Interviewer: How does a small helical protein grip a surface where greasy side chains lie among charged groups and exposed loop backbone? That is the problem this site on the arsenate-mycothiol transferase ArsC2 poses for a 70-residue minibinder.

The target is: MKTVLFVCVGNSARSQMAEALFNKHAPPGWQAESAGTKPAESVSKKAVLAMKEIGIDLTDTVPKKLTTQMLSESSHVISMGCGVEVCPANIYQNIVDWELDDPVNLDMETVRKIRSAIETKVKELIQELTG

The starting binder is: SEAMRRKYVSAIRAATTPREKRLVLLQFMSDVQATIKERKEELGEGGEAEIRALKREFRRMYDELLRLAN

Structure prediction before any mutation:
């Protein structure tokens, strides 16, 4: 079983949505997990609502802290938005950055756009993993 | 940004394994993102040049951390 690890600050929106969307589309032998560098107390209500709209239930999901064990158990690590100008992608031990905006404190329309962008990137990643 | 630089230079030097170094770099990347978001909100429209300058500063910090990690 190979694991893709999605990382953001709070593990409350972007990385939660990425984990759930990857697991929805995951090919055999693949799974996703997610973590935050400074985990929030709970998953964002807007992220829960946005994912519910597409049939994915995050209401019982709890943000968790990123650990070195998670990194050792993961074959791929994806960061959710440092930006290429600051952190060139994939420079240190296969960390890739997706340059996604932080949806915290943004309206539902923007959260839905970020959800859709994540789903597109997840599908592209799966094609790379299986192609 | 000087406080952030001191924090992460210290953390990367204290990290002894590749996994610990990856964790420090991921934490740095997350702090950068949060700082840029906060600064964008403070500056509003017209702050693009200041944001680009801040990104360049963080890039230099990232390059320094990467050298220390290697």
């Amino acid at each position: 079983m190979k694991t893709v690890l999605f990382v953001c600050v709070g593990n409350s929106a972007r990385s939660q949505m990425a984990e759930a969307l990857f697991n929805k589309h995951a090919p055999p032998g693949w799974q996703a997990e997610s973590a935050g560098t400074k985990p929030a107390e709970s998953v964002s209500k807007k992220a829960v609502l946005a994912m519910k709209e597409i049939g994915i239930d995050l209401t019982d999901t709890v943000p968790k802290k990123l650990t070195t064990q998670m990194l050792s158990e993961s074959s791929h690590v994806i960061s959710m938005g440092c930006g290429v100008e600051v952190c060139p992608a994939n420079i240190y031990q296969n960390i890739v950055d997706w340059e996604l905006d932080d949806p915290v404190n943004l309206d539902m329309e923007t959260v839905r756009k970020i959800r859709s962008a994540i789903e597109t990137k997840v599908k592209e990643l799966i094609q790379e993993l299986t192609g | 940004s000087e406080a952030m630089r001191r924090k992460y230079v210290s953390a990367i030097r204290a990290a002894t394994t590749p996994r610990e170094k990856r964790l420090v770099l991921l934490q740095f990347m997350s702090d950068v993102q949060a700082t840029i978001k906060e600064r964008k909100e403070e500056l509003g429209e017209g702050g693009e040049a200041e944001i680009r300058a801040l990104k360049r500063e963080f890039r230099r910090m990232y390059d320094e951390l990467l050298r220390l990690a290697n």

Designer: Its second and third helices face that surface. Every structure and binding effect I describe is computed, not measured. Each mutant is compared with the baseline, the best design so far.

Interviewer: Does Arg22Lys, in helix 2, leave the target bound more firmly?

Designer: Yes, far more firmly in the prediction, and it becomes the baseline. Both side chains touch target Tyr92, Gln93 and Ile95, but lysine adds Leu71 and trades a hydrogen bond to the Gln93 backbone for one to Asn94. Its slimmer tip may fit better, though contacts also shift elsewhere.

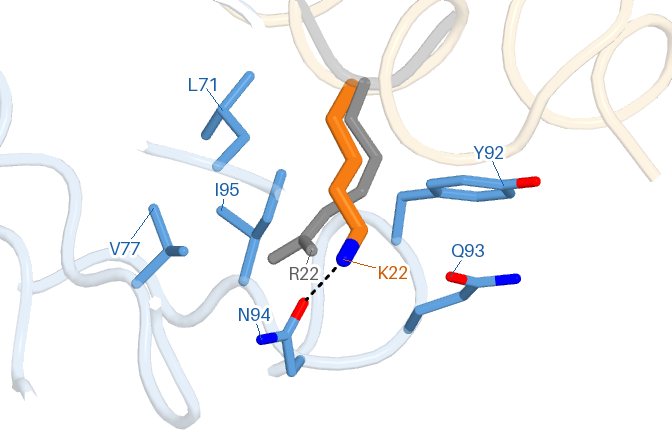
Arg22Lys, with the old side chain gray, the new one orange and target residues, including Leu71, Gln93 and Asn94, blue. Dashes in these pictures mark polar contacts in a single prediction; the text follows the consensus of the predictions, so the two can differ.

Interviewer: Characterise the effect of Arg59Met in helix 3 with Asn70Phe at the binder's end.

Designer: Very unfavourable: predicted binding suffers greatly, and no reliable bound arrangement emerges. Arg59 hydrogen-bonds to the backbone of target Glu85 and Val86, which methionine's side chain cannot do, while Asn70 only grazes target Tyr92. This pair alone cannot apportion the blame.

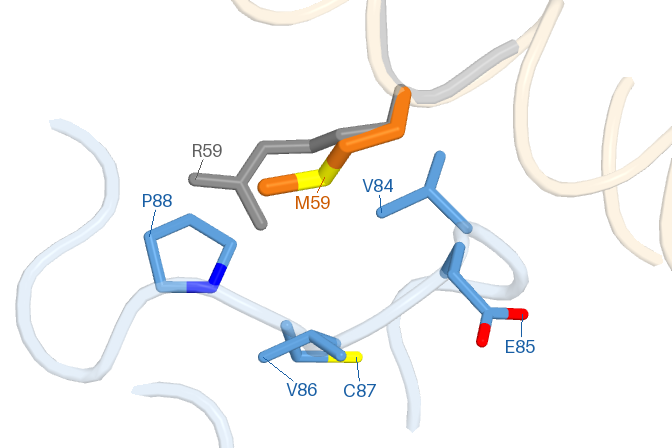
Arg59Met, laid onto the baseline pose, near target Glu85, Val86 and Pro88.

Interviewer: Can Val32Trp, in helix 2, be regarded as beneficial?

Designer: No, it is predicted to be highly detrimental. Valine sits against target Gly83, and with tryptophan the binder has no convincing placement. I infer that there is too little room beside that loop for a double ring.

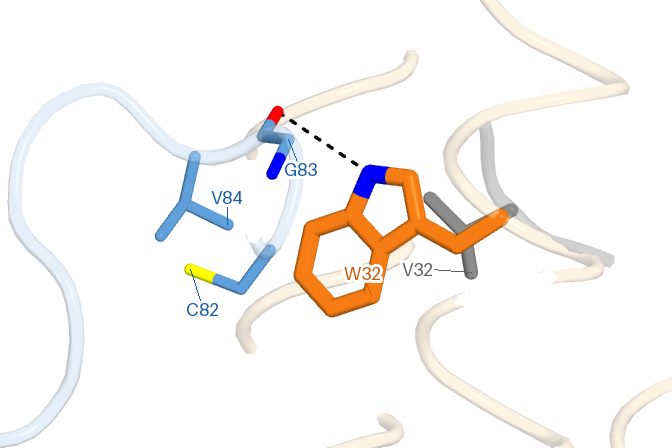
Val32Trp beside target Cys82, Gly83 and Val84.

Interviewer: Does Leu23Trp, on the same helix, give a firmer hold?

Designer: No, the modelled hold is weaker. Leucine meets target Leu66 and Thr68, and tryptophan adds Thr67 and Leu71. Touching more residues need not mean fitting better, and a rigid ring may suit this patch poorly.

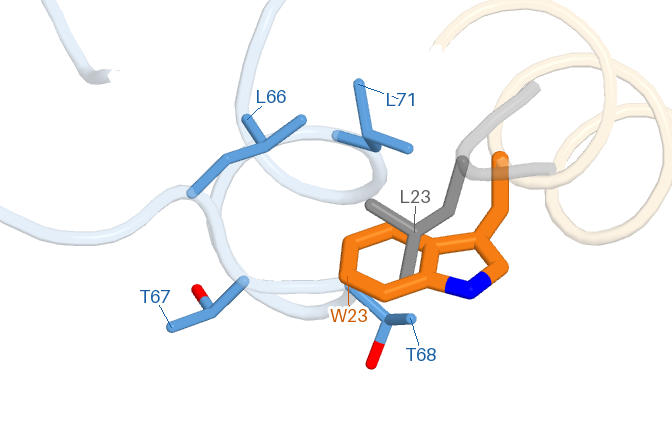
Leu23Trp with target Leu66, Thr67, Thr68 and Leu71.

Interviewer: What is the effect of Lys21Leu with Val32Met, both in helix 2?

Designer: Predicted binding suffers badly, leaving no trustworthy complex. In the baseline, Lys21 rests on target Tyr92 and Val32 on target Gly83. Crowding at position 32 would agree with the tryptophan result, but either edit could be responsible.

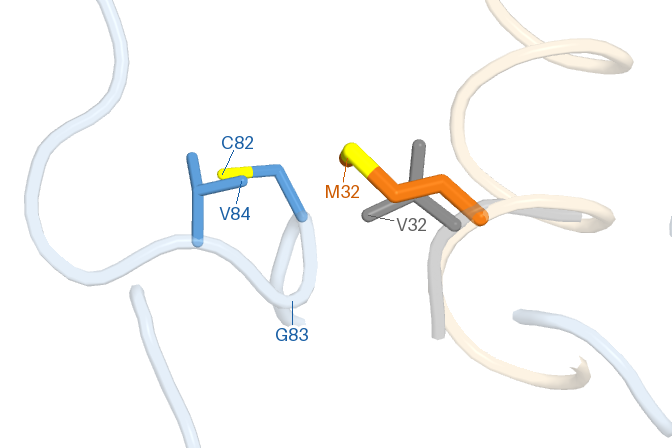
Val32Met beside target Cys82, Gly83 and Val84.

Interviewer: Is Asp31Val beneficial for engaging the target?

Designer: No, it is computed to be severely detrimental, and the binder's placement becomes uncertain. This helix 2 aspartate forms a salt bridge with target Lys38. Valine has no charge to offer, which suggests that the pairing matters.

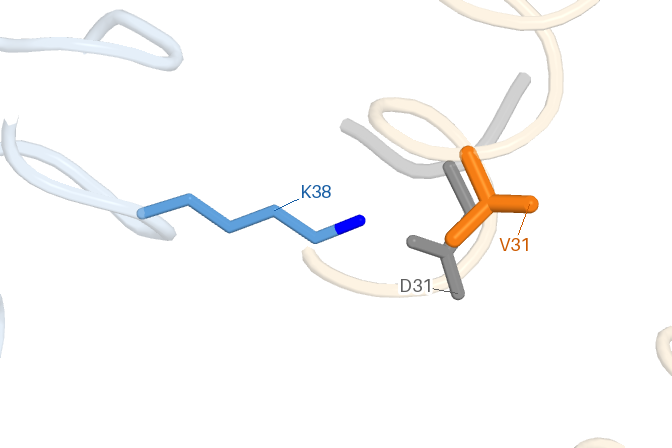
Asp31Val, laid onto the baseline pose, opposite target Lys38.

Interviewer: I'm curious whether Arg59Val holds the target more firmly.

Designer: No, far less firmly by prediction, with no dependable pose. Arginine lies against target Pro88 and donates hydrogen bonds to the nearby backbone. Valine, like methionine, has no side-chain donor, a plausible weakness in both mutants.

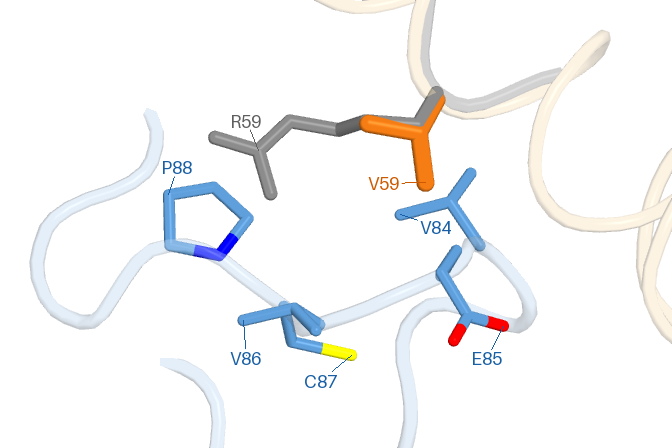
Arg59Val, laid onto the baseline pose, near target Glu85, Val86 and Pro88.

Interviewer: How would you characterise Arg19Ala, in helix 2?

Designer: Very favourable: predicted binding improves greatly, and Ala19 joins Lys22 in the baseline. Alanine touches target Thr68 and Ser72 just as arginine does, and binder Arg59 gains packing against target Val86. The contacts hardly explain so large a gain; perhaps a long, charged chain is costly to confine here.

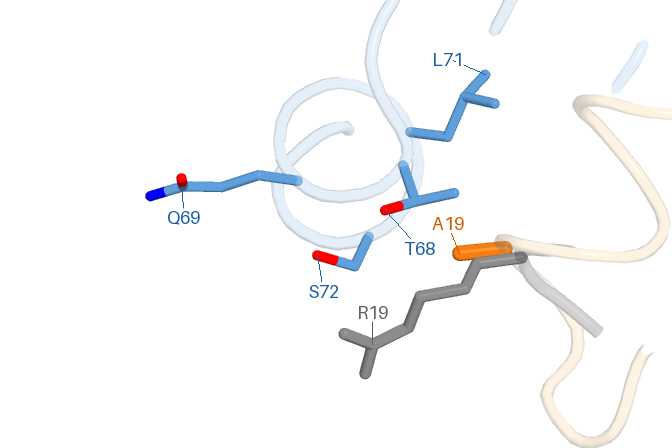
Arg19Ala near target Thr68, Leu71 and Ser72.

Interviewer: Can Leu25Phe with Leu26Lys, further along that helix, count as beneficial?

Designer: No, the pair is strongly detrimental in the prediction, which yields no clear binding mode. Leu25 touches target Tyr92, while Leu26 nestles among target Val7, Leu66, Leu71 and Ile95. Burying a charge in that greasy cluster is the likelier problem, though the edits are not separated.

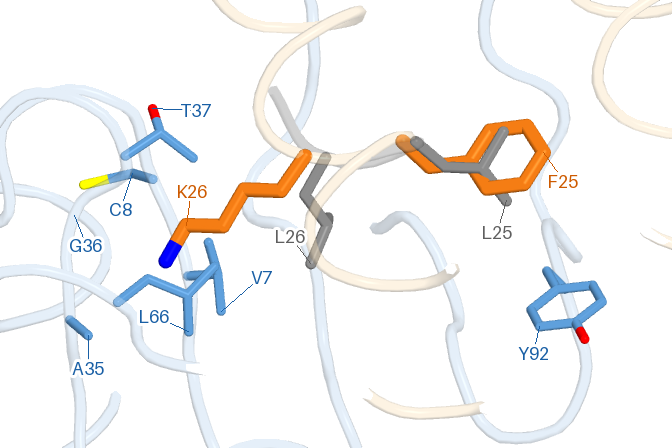
Leu26Lys and Leu25Phe, laid onto the baseline pose, with target Val7, Leu66 and Tyr92.

Interviewer: Does Asn70Phe alone leave the target more tightly bound?

Designer: No, much less tightly, as modelled. Phenylalanine turns a glancing contact with target Tyr92 into real packing, but binder Lys21 and Ala69 lose that tyrosine, and binder Lys22 loses target Gln93. The ring may displace more useful contacts.

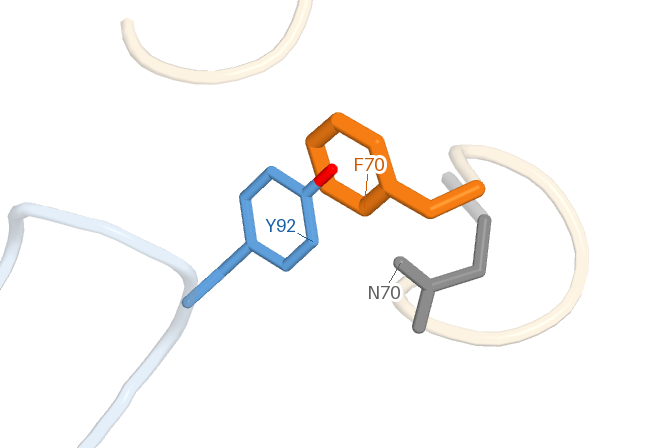
Asn70Phe beside target Tyr92.

Interviewer: Describe the effect of Ala19Tyr.

Designer: Unfavourable: computed binding suffers. Tyrosine keeps target Thr68 and Ser72 and reaches Leu71, which binder Lys22 and Leu23 both lose. Lys22 also switches its hydrogen bond from target Asn94 to the Gln93 backbone. Despite gains elsewhere, bulk here seems unhelpful, consistent with alanine beating arginine.

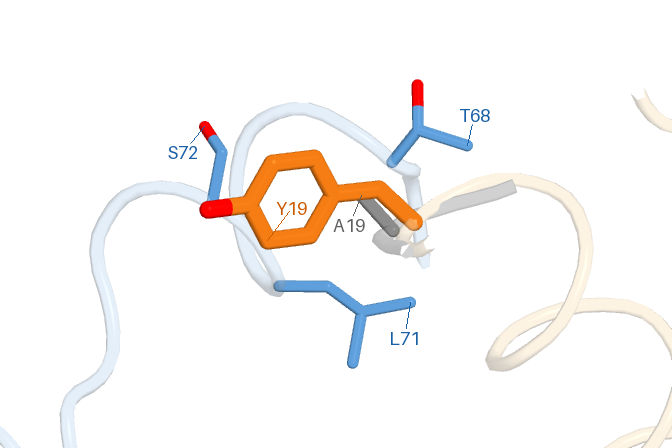
Ala19Tyr with target Thr68, Leu71 and Ser72.

Interviewer: Does Leu23Asp benefit engagement?

Designer: No, it is expected to be very harmful, and no credible complex appears. The baseline leucine lies against target Leu66, Thr68 and Leu71. Aspartate would probably have to shed water there with no positive partner to compensate.

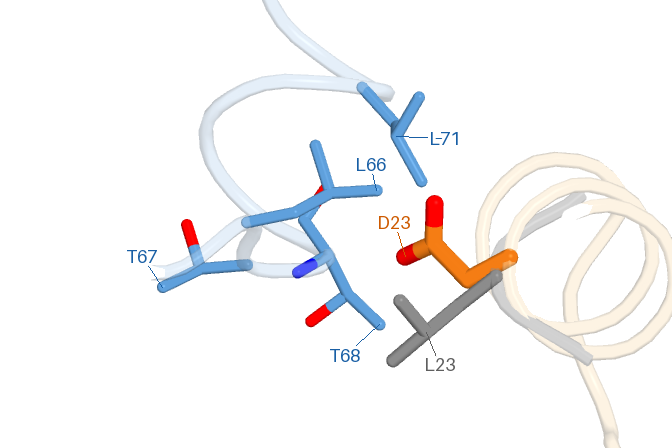
Leu23Asp, laid onto the baseline pose, near target Leu66, Thr68 and Leu71.

Interviewer: Is the target held more firmly with Asn70Gln?

Designer: No, about as firmly in the prediction, so the baseline stays. The faint contact with target Tyr92 disappears, as does binder Arg59's packing on target Val86. A polar end residue apparently need not touch the target.

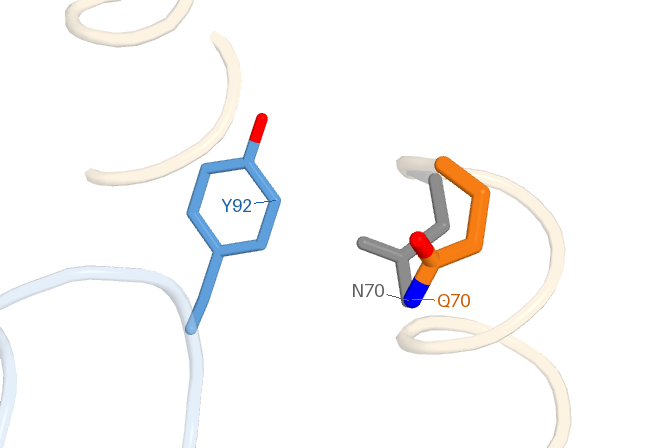
Asn70Gln near target Tyr92.

Interviewer: What do Lys21Val and Gln33Ile, both in helix 2, do to binding?

Designer: They are neutral together: predicted binding is essentially unaltered, and neither is kept. Valine still meets target Tyr92. Isoleucine retains target Cys82 but loses glutamine's hydrogen bond to the Gly81 backbone. Binder Tyr62 gains one to the backbone of target Ile91, while binder Ala69 leaves target Tyr92, so gains and losses may cancel.

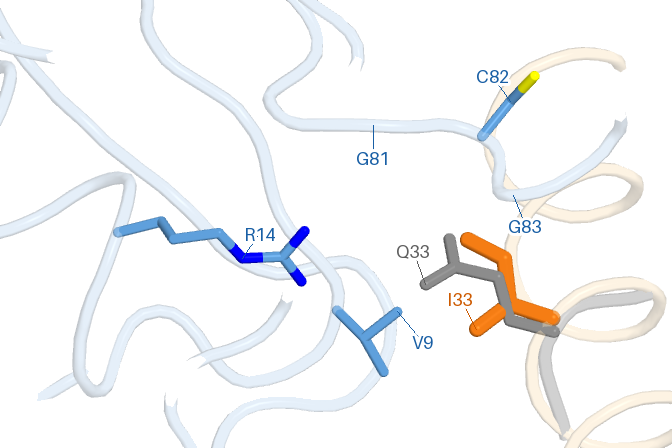
Gln33Ile near target Arg14, Gly81 and Cys82.

Interviewer: Can Leu23Ile, with Lys55Phe in helix 3, be called beneficial?

Designer: No, the pair is predicted to be detrimental. Isoleucine keeps leucine's partners and adds target Thr67, and phenylalanine touches target Val84 as lysine does. Binder Ser30 gains target Val9, but Ala19 loses target Ser72 and Leu26 loses target Leu71. Branching near the backbone might nudge helix 2, though either edit could carry the cost.

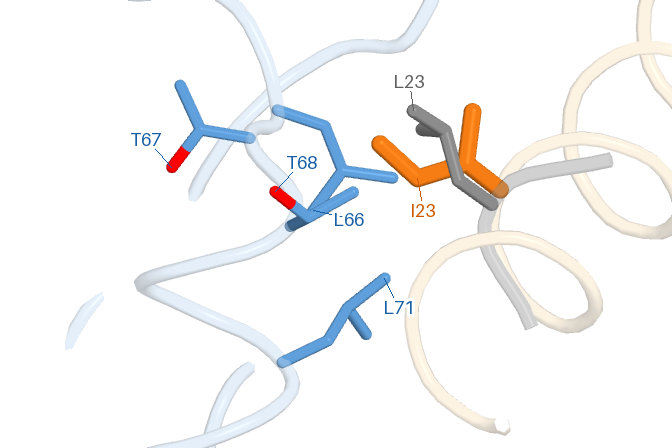
Leu23Ile with target Leu66, Thr67, Thr68 and Leu71.

Interviewer: Do Ala34Ile in helix 2 and Tyr62Leu in helix 3 give a firmer grip?

Designer: Yes, the modelled grip is firmer, and both enter the baseline. Alanine has no lasting contact, whereas isoleucine reaches target Val9 and Lys38. Leucine keeps tyrosine's contact with target Pro88 and exchanges Ile91 for Val84. Binder Lys55 gains a backbone hydrogen bond with target Glu85, which binder Arg56 now touches too. Added nonpolar packing may help, but neither edit can take sole credit.

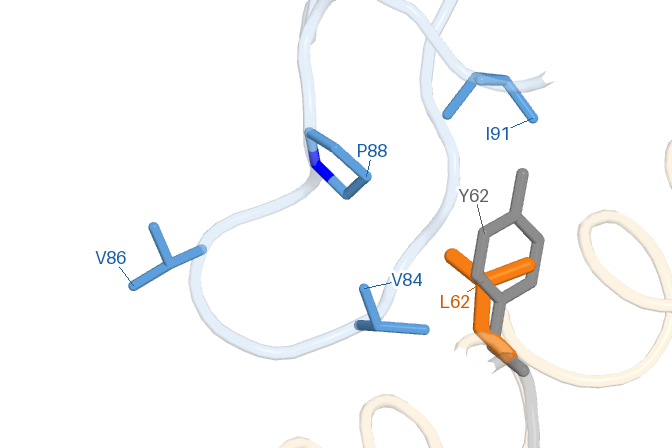
Tyr62Leu among target Val84, Val86, Pro88 and Ile91.

Interviewer: Characterise the effect of Met29Ile, in helix 2.

Designer: Neutral: computed binding is about the same, so methionine stays. Both side chains touch target Cys82, although binder Lys55 loses target Val84. Either nonpolar shape seems adequate.

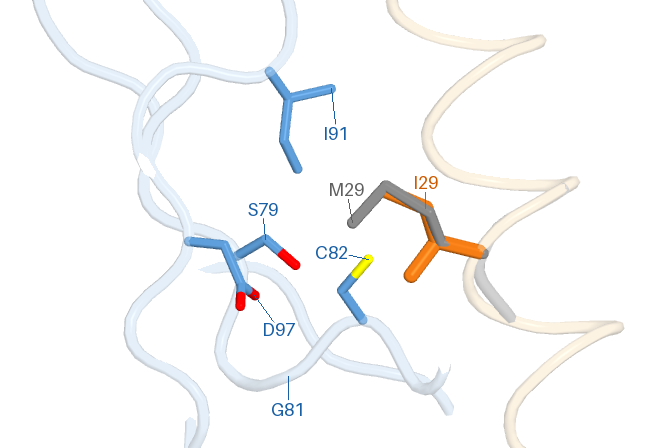
Met29Ile near target Ser79, Cys82 and Asp97.

Interviewer: Which design is best overall?

Designer: The one carrying Arg19Ala, Arg22Lys, Ala34Ile and Tyr62Leu. It is predicted to bind far better than the start, with a confidently modelled interface.

Its sequence is: SEAMRRKYVSAIRAATTPAEKKLVLLQFMSDVQITIKERKEELGEGGEAEIRALKREFRRMLDELLRLAN

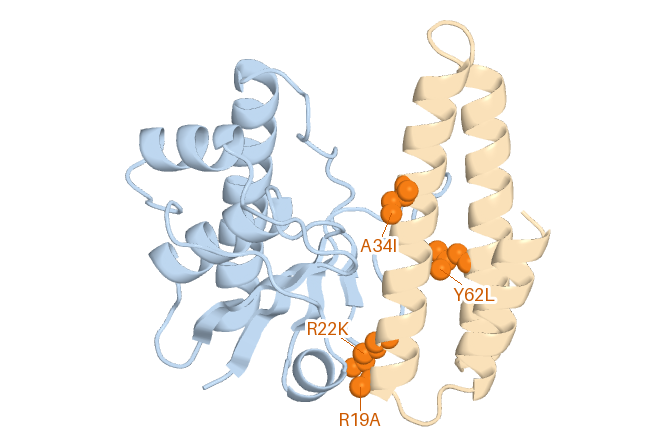
The whole final complex, with the target pale blue, the binder pale orange and the side chains that differ from the start as orange spheres.

Interviewer: What does this target want from a binder?

Designer: On helix 2, the predictions favour a small residue at 19, lysine at 22, and leucines at 23 and 26 against the greasy patch around target Leu66 and Leu71. They also favour Asp31 opposite target Lys38 and a compact Val32 beside target Gly83. On helix 3 they favour Arg59, bonding to the backbone of target Glu85 and Val86. Binder Ile34 and Leu62 are favoured as a pair, while position 29, and 21 and 33 together, tolerate some change.

They disfavour bulk at binder positions 19 and 32, aromatic rings at 23 and 70, charge at 23 and probably 26, and nonpolar replacements for Asp31 or Arg59.